Q: What are the two sequences?

A: The target is a PhzF family phenazine biosynthesis protein from Sharpea, possibly a single domain of it: MNVYKNPTCFSRWSVRDRMEEALGIRPIEAYIDRDLMLVLPDAASVRNLKPNLNKIKELEGLIVAVTAHADQEDFDCISRVFAPKLGIPEDPVTGSTHCMITPYWCHRLRKQELICFQASERSGILSTKLCGDRVKVAGQAVLFSKGTILED

The starting design is an 84-residue minibinder: NIDVRFWYNQALNTVTARLRDDDGNVVQETLPLVWRDGSWRVRFNFQIGDRRLIIRVFIRLSGSVRIIIRFRGRRIEVDRHLPQ

Folding the sequences together gives this model.
């Protein structure tokens, strides 16, 4: 199942002490639009992150995404997403943040298609493609329930 | 009888529900989950043949799922867990 997402326009943002305080590690880059994207030094930093959600809530942006280059051959990038302003401590999914994540890594890796790992508790694999001003996001729809309602 | 199936797409954070009755009628809808009161939620309102079904799906961060189907005054509750 494929969904088209328009890339948002985003701008480089300064790395700030409050980001390091919220994450326990200093990001190497920051980008801002509706959401805040923070690039971390490595995949282990993303996986092992223990975020301070109260401090994350005070950062710029509606949603905070952290991302790094993947350390496993099968993936291009690894990401986690936090949305405490929306009452969601860690979002297990969001195709919408790939409006920022996918263009960033496509440019850095000189690729138009990415295989991305979301490192939330329910981890997931996403296939993304940068198509002009749009980002295509694909993931597998998984059957989780089937049954029969008896009418008699 | 009504066959009911549910799929979860983690990349899109959507639930797809498909109903099929014994006459071969099929209805299917994909809706985005909305976060509220500690869970991801979606509500379907289906018409299949002369039947109306209201289906609510609740997905917690742990992957635990509650499905509530209301049909002809009956309330059917199903517990599942997302794969992974």
């Amino acid at each position: 199942m494929n969904v088209y997402k328009n890339p948002t326009c985003f701008s480089r943002w300064s790395v700030r002490d409050r980001m390091e305080e919220a994450l326990g590690i200093r990001p190497i880059e920051a980008y801002i639009d509706r959401d805040l994207m923070l690039v971390l030094p490595d995949a282990a930093s993303v996986r092992n992150l223990k975020p301070n959600l109260n401090k994350i809530k005070e950062l710029e942006g509606l949603i905070v995404a952290v991302t790094a280059h993947a350390d496993q051959e099968d993936f291009d990038c690894i990401s986690r997403v936090f949305a405490p302003k929306l009452g969601i401590p860690e979002d297990p999914v969001t195709g919408s943040t790939h409006c920022m994540i996918t263009p960033y890594w496509c440019h850095r890796l000189r690729k138009q298609e990415l295989i991305c790992f979301q490192a939330s508790e329910r981890s997931g694999i996403l296939s993304t493609k940068l198509c002009g001003d749009r980002v295509k996001v694909a993931g597998q729809a998984v059957l989780f329930s089937k049954g029969t309602i008896l009418e008699d | 009888n009504i066959d009911v199936r549910f799929w979860y797409n983690q990349a899109l954070n959507t639930v797809t529900a498909r109903l099929r009755d014994d006459d071969g009628n099929v209805v299917q809808e994909t809706l985005p989950l909305v976060w509220r009161d500690g869970s991801w939620r979606v509500r379907f309102n289906f018409q299949i043949g002369d039947r109306r079904l209201i289906i609510r799906v609740f997905i917690r961060l742990s992957g635990s799922v509650r499905i509530i189907i209301r049909f002809r005054g009956r309330r059917i509750e199903v517990d599942r867990h997302l794969p992974q």

Q: Where do they meet?

A: The binder's first strand pairs with the target strand running from V142 to I149. Neighbouring binder strands cover target F144 and I149, while loops approach I88, P92, V93 and R122. Every residue mentioned with a number above 84 is the target's, and the rest are the binder's. All structures and binding effects here are computed, not measured.

Q: Round 1 applies W7Y and P83Q to the starting design, our first parent. What happens?

A: W7, in the pairing strand, lies against target A141, V142 and L143, and loop residue P83 against V142. The pair is predicted to be neutral, so the parent stays. Y7 covers the same residues, suggesting that a smaller aromatic ring can serve, while Q83 only grazes the target.

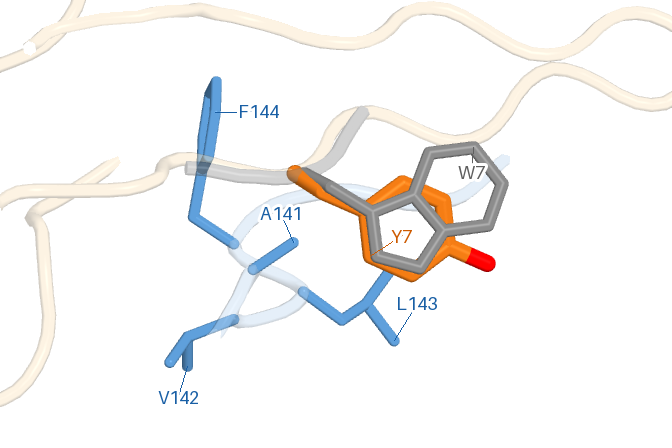
W7Y near target A141 to F144, with the old side chain gray, the new one orange and the target blue. These views use one predicted model apiece and draw its polar contacts as dashes; the text counts only contacts that most of the models share.

Q: What about F6H with W40Y?

A: F6 pairs its backbone with target F144 and S145, and W40, in strand 5, rests on I88. The predicted effect is positive, and this becomes the parent. H6 preserves the pairing, while Y40 hydrogen-bonds to D91. A hydroxyl suits that carboxylate, though either mutation could be responsible.

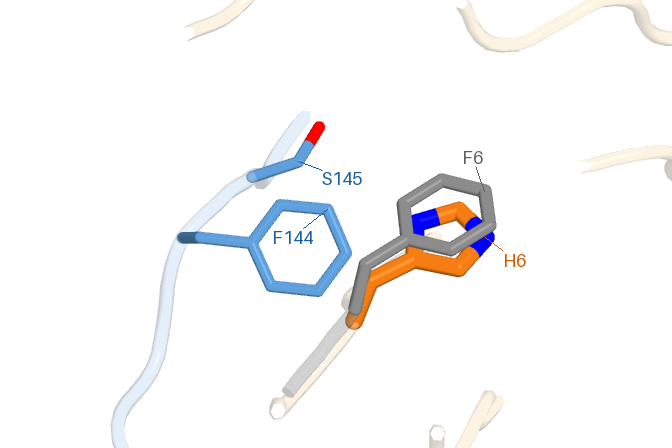
F6H beside target F144 and S145.

Q: And L61R with I76E?

A: Loop residue L61 contacts target I88 and P92, and I76, in strand 8, contacts I149. This variant underperforms in silico and is dropped. R61 only brushes the target and E76 has no stable contact, so charges probably fit these nonpolar patches poorly.

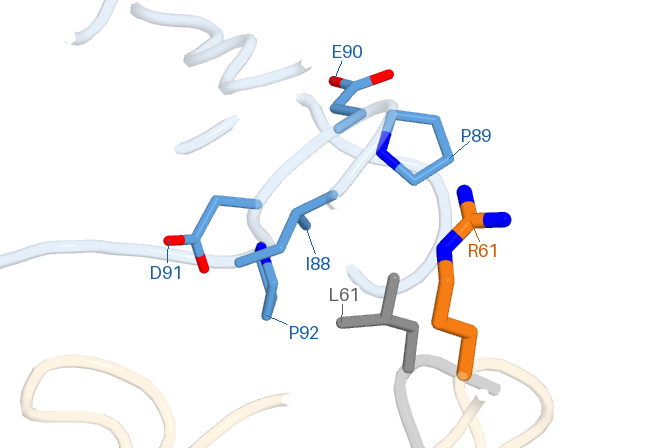
L61R beside target I88 to P92.

Q: Round 4 brings N1G and V4T. What do they replace?

A: N1 touches target T148 and L150 and hydrogen-bonds to E151. V4 pairs with G147 and leans on I149. The change is predicted to strengthen binding, and both mutations join the parent. G1 makes little contact, but T4 keeps valine's contacts and adds a hydrogen bond to the G147 backbone. Threonine's strand-friendly branched shape and hydroxyl may explain the gain, although it isn't tested alone.

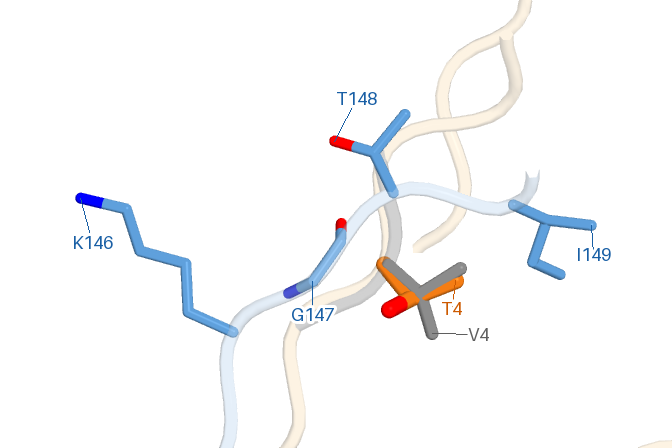
V4T beside target K146 to I149.

Q: How do N9F and A11F fare?

A: N9 ends the first strand, hydrogen-bonding to the target's G139 backbone and touching Q140 and A141. Loop residue A11 meets L126. The predicted effect is strongly negative, with no reliable placement of the binder. The rings may crowd this turn, and phenylalanine lacks asparagine's bonding amide.

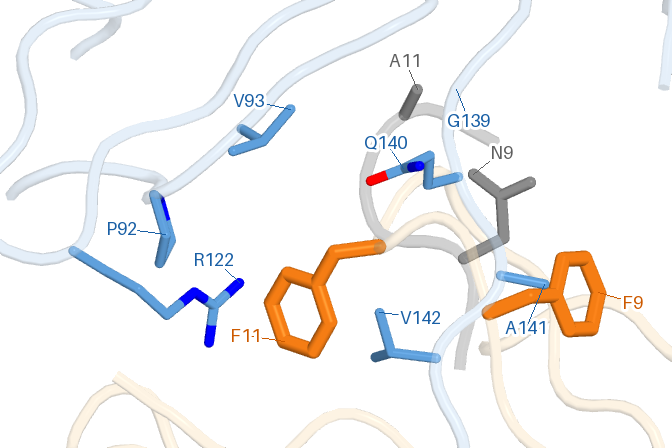
N9F and A11F overlaid on the earlier design's pose, near target V93, R122 and G139 to V142.

Q: What of G1L with V57R?

A: G1 skims the end of the target strand, and V57, in strand 6, sits against F144. Together they are predicted to weaken binding greatly. L1 gains contact with T148 and L150, but R57 hardly reaches F144. Putting a charge into the nonpolar cover over that ring is a plausible cost.

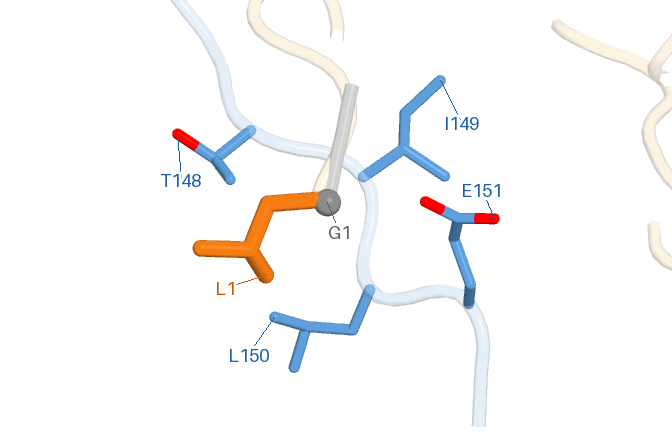
G1L beside target T148 to E151.

Q: Round 7 has Q10N and R80E. What changes?

A: Loop residue Q10 touches target V93 and hydrogen-bonds to R122 and the S123 backbone. R80, in strand 8, bonds to S145 and the K146 backbone. The pair is predicted to be deleterious. The shorter N10 bonds to Q140 instead, N9 loses its G139 bond, and E80 keeps S145 but not K146. Reach may matter at both positions.

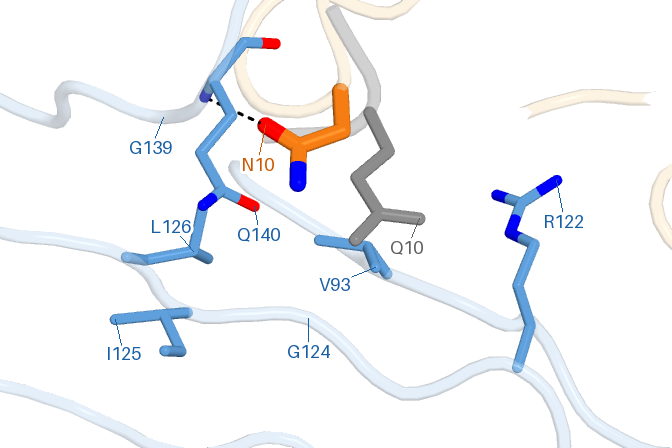
Q10N among target V93, R122, G139 and Q140.

Q: And Y40F with F71M?

A: Y40 hydrogen-bonds to target D91, while F71, in strand 7, lightly touches I149 and E151. The variant underperforms the parent in silico. M71 is similarly peripheral, and F40 lies against P92 without the D91 bond, making the missing hydroxyl the likelier cause.

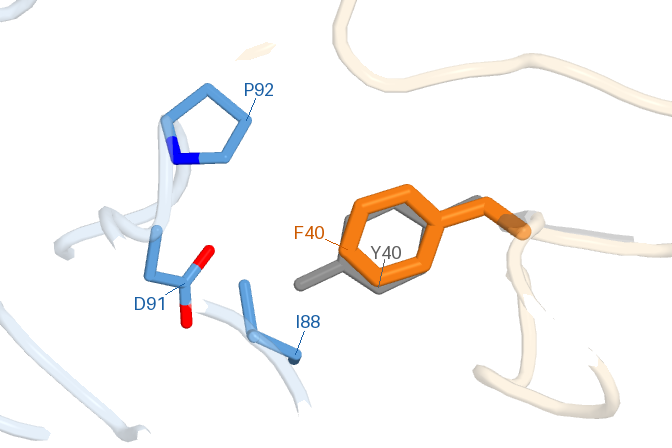
Y40F near target I88, D91 and P92.

Q: What do Y8D and A11S do?

A: Y8 pairs with target V142, lays its ring on F144 and hydrogen-bonds to R122, while A11 meets L126. The predicted effect is severely negative, and the model cannot settle on a binding arrangement. Aspartate could attract R122 but cannot replace an aromatic surface, and serine may suit L126 poorly.

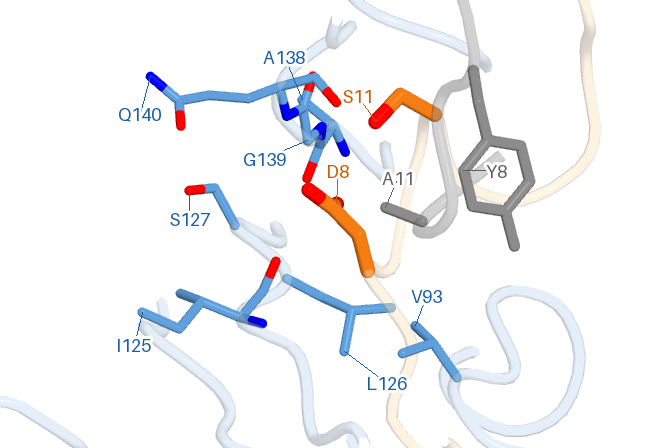
Y8D and A11S overlaid on the earlier design's pose, near target V93, L126 and A138 to Q140.

Q: Round 10 combines H6N with W7Y. What follows?

A: H6 lies against target F144 and S145, and W7 along A141 to L143. Binding is predicted to weaken sharply. Y7 keeps those contacts. N6 stays paired but no longer rests against S145, and R80 loses its hydrogen bonds there. Since W7Y was tolerated in round 1, albeit in another parent, suspicion falls on losing the ring at position 6.

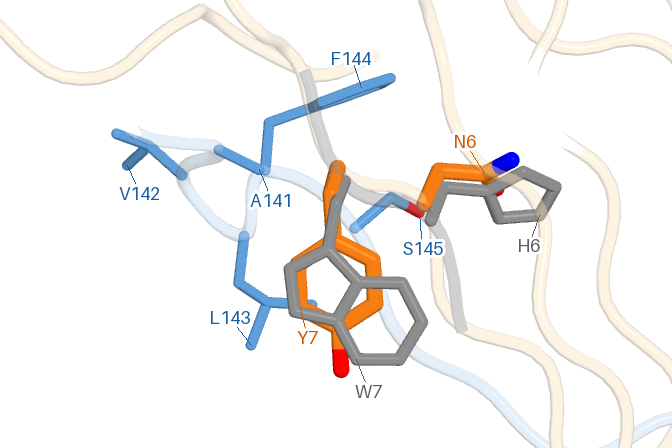
H6N and W7Y along target A141 to S145.

Q: How about I2N with H81I?

A: I2 pairs with target I149 and touches E151, while H81, in strand 8, only skims F144. These are predicted to be neutral, and the parent is unchanged. N2 retains the pairing and hydrogen-bonds to E151, and I81 has no lasting contact. The backbone may matter more than the side chain at position 2.

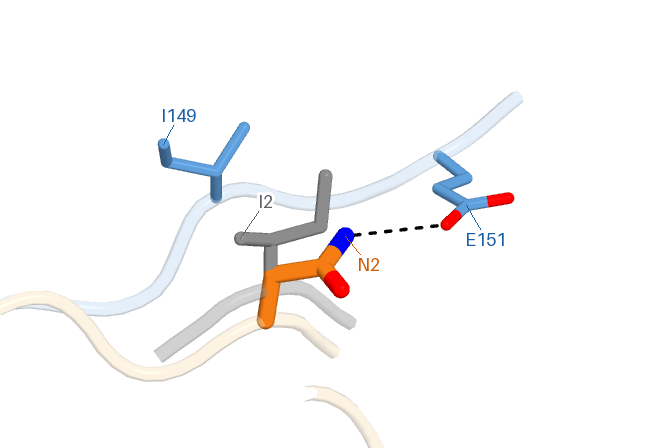
I2N beside target I149 and E151.

Q: And Q10I with L53K?

A: Q10 bonds to target R122 and S123, and L53, in strand 6, grazes I149. The pair is predicted to be highly deleterious, leaving the binder's position uncertain. Isoleucine's side chain cannot form glutamine's hydrogen bonds, and lysine might disturb the binder's own core.

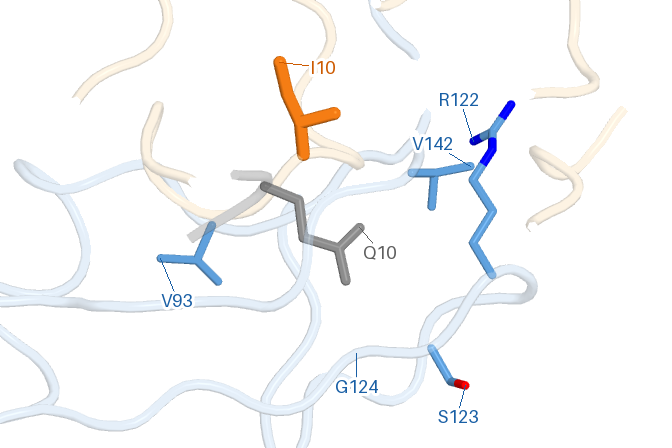
Q10I near target V93, R122 and S123.

Q: Round 13 tries D22E and Y40A. What is the result?

A: Loop residue D22 sits near the like-charged target E151, and Y40 bonds to D91. The variant underperforms in silico by a wide margin. E22 keeps the potential repulsion, A40 has no consistent contact, and Y8 and Q10 lose their bonds to the R122 side chain. Removing the tyrosine probably unsettles this flank.

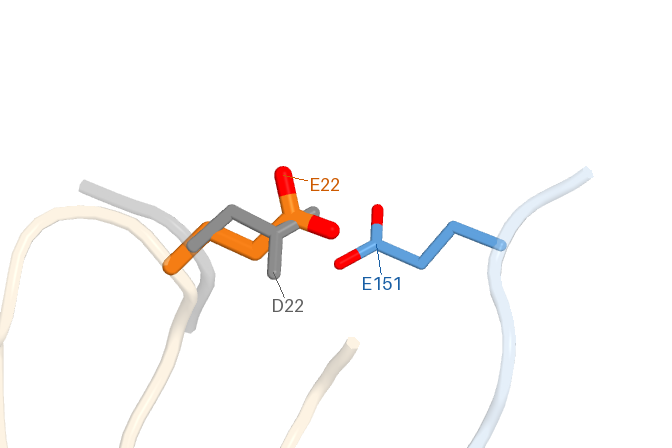
D22E near target E151.

Q: What happens with N9D and Y40W?

A: N9 bonds to the target's G139 backbone, and Y40 to D91. The predicted effect is strongly negative. D9 bonds to the Q140 backbone instead. W40 still bonds to D91 and touches I88 and V93, but Y8 loses R122. Reaching D91 is apparently not enough; either the new charge or the larger ring could be at fault.

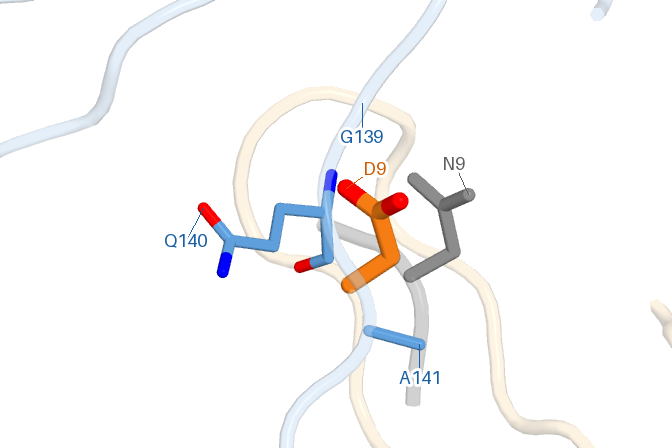
N9D beside target G139 to A141.

Q: And I2N with V15F?

A: I2 pairs with target I149, and V15, in strand 2, contacts F144. This is predicted to weaken binding severely, and no dependable complex emerges. Because this parent tolerated I2N in round 11, the likelier problem is phenylalanine overfilling the space beside F144.

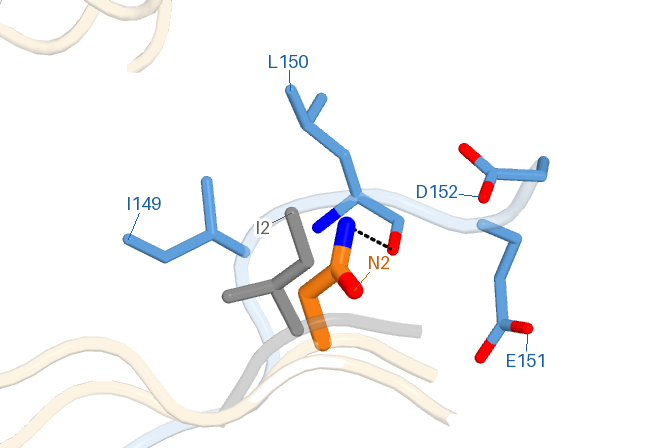
I2N beside target I149 to D152.

Q: Round 16 has Y8G and R74P. How does it go?

A: Y8 contacts target R122, V142 and F144, while R74, in strand 8, bonds to the L150 backbone. The pair is predicted to be very deleterious, with no trustworthy bound structure. Glycine removes the ring, and proline lacks the backbone NH used in sheets, so both strands may suffer.

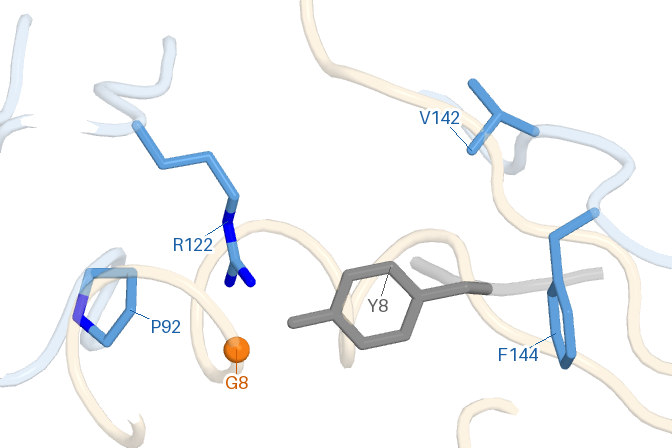
Y8G overlaid on the earlier design's pose, near target P92, R122, V142 and F144.

Q: What about L61Y with R74M?

A: L61 rests against target I88 and P92, and R74 bonds to the L150 backbone. In silico, the variant badly underperforms. Y61 trades its nonpolar contacts for a backbone hydrogen bond to R122, while M74 merely brushes L150. As in round 3, leucine's fit may be hard to replace, though the second mutation clouds this.

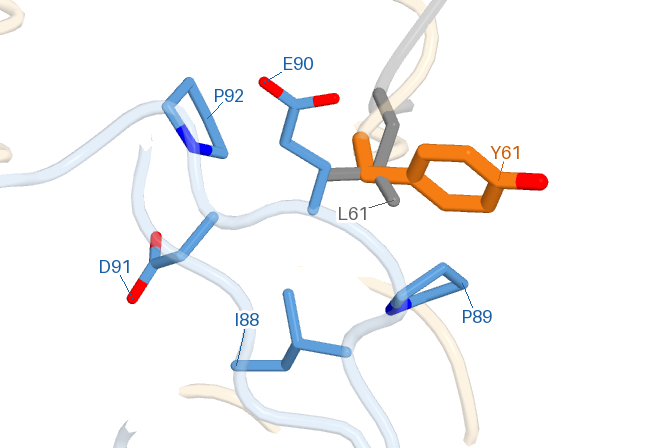
L61Y beside target I88 to P92.

Q: And G1V with A11S?

A: G1 lightly contacts target T148, I149 and E151, and A11 meets L126. Predicted binding weakens greatly. V1 touches T148 and bonds to E151 through its backbone. S11 bonds to the A138 backbone, while Q10 loses its R122 and S123 bonds. Serine may pull the loop out of place, although a bulkier first residue also featured in round 6.

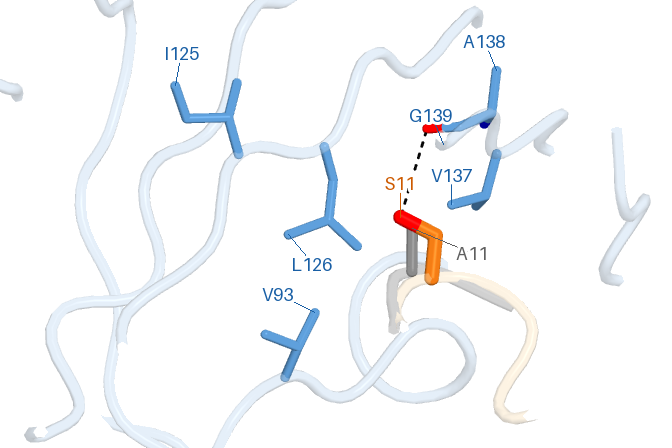
A11S near target L126, V137 and A138.

Q: What do Y8F and Y40L do?

A: The two tyrosines hydrogen-bond to target R122 and D91, respectively. The predicted effect is heavily negative. F8 keeps its V142 pairing and F144 contact but loses R122, and L40 finds no steady partner. The hydroxyls probably matter, though their contributions cannot be separated.

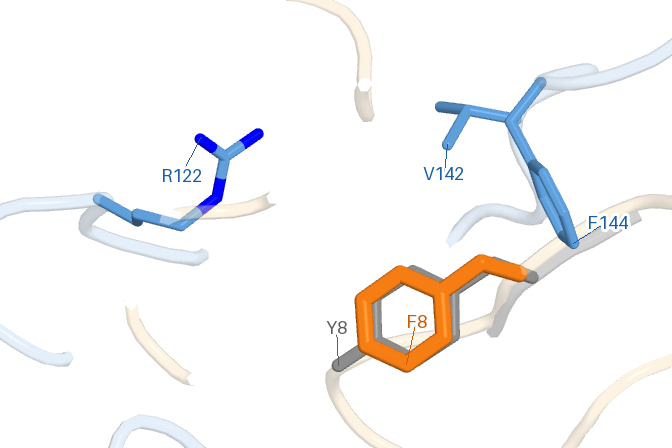
Y8F beside target R122, V142 and F144.

Q: Which design is best overall?

A: The round 4 parent, carrying N1G, V4T, F6H and W40Y, far outperforms the start in silico and has a confidently predicted interface: GIDTRHWYNQALNTVTARLRDDDGNVVQETLPLVWRDGSYRVRFNFQIGDRRLIIRVFIRLSGSVRIIIRFRGRRIEVDRHLPQ

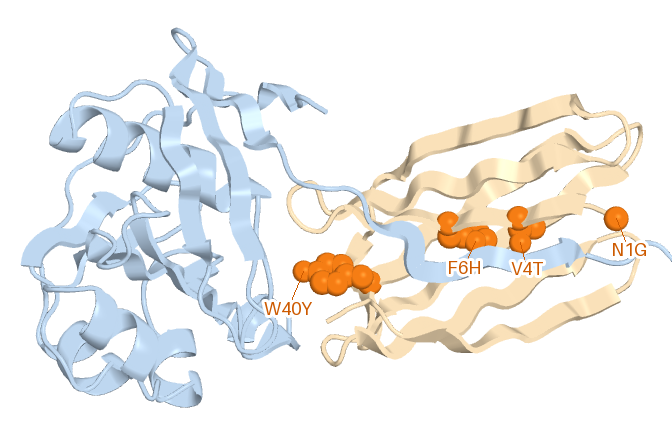
The final complex, with the target pale blue, the binder pale orange and side chains that differ from the start as orange spheres.

Q: What does this target want from a binder?

A: The predictions favor a strand paired along target V142 to I149 through binder positions 2, 4, 6 and 8. They favor threonine at 4, a ring such as histidine at 6, and tyrosine at 8 to reach both F144 and R122. Position 7 appears to accept tryptophan or tyrosine, and position 2 can be polar.

Around that strand, they favor compact nonpolar residues: valines 15 and 57 against F144, I76 against I149, L61 against I88 and P92, and A11 against L126. Polar links come from N9 to G139, Q10 to R122 and S123, Y40 to D91, and R74 and R80 to the target backbone.

The predictions argue against charges on the nonpolar patches, bulky residues at 1, 9, 11 or 15, and removing the tyrosine hydroxyls. Because every mutation comes with a partner, these preferences for individual positions remain inferences.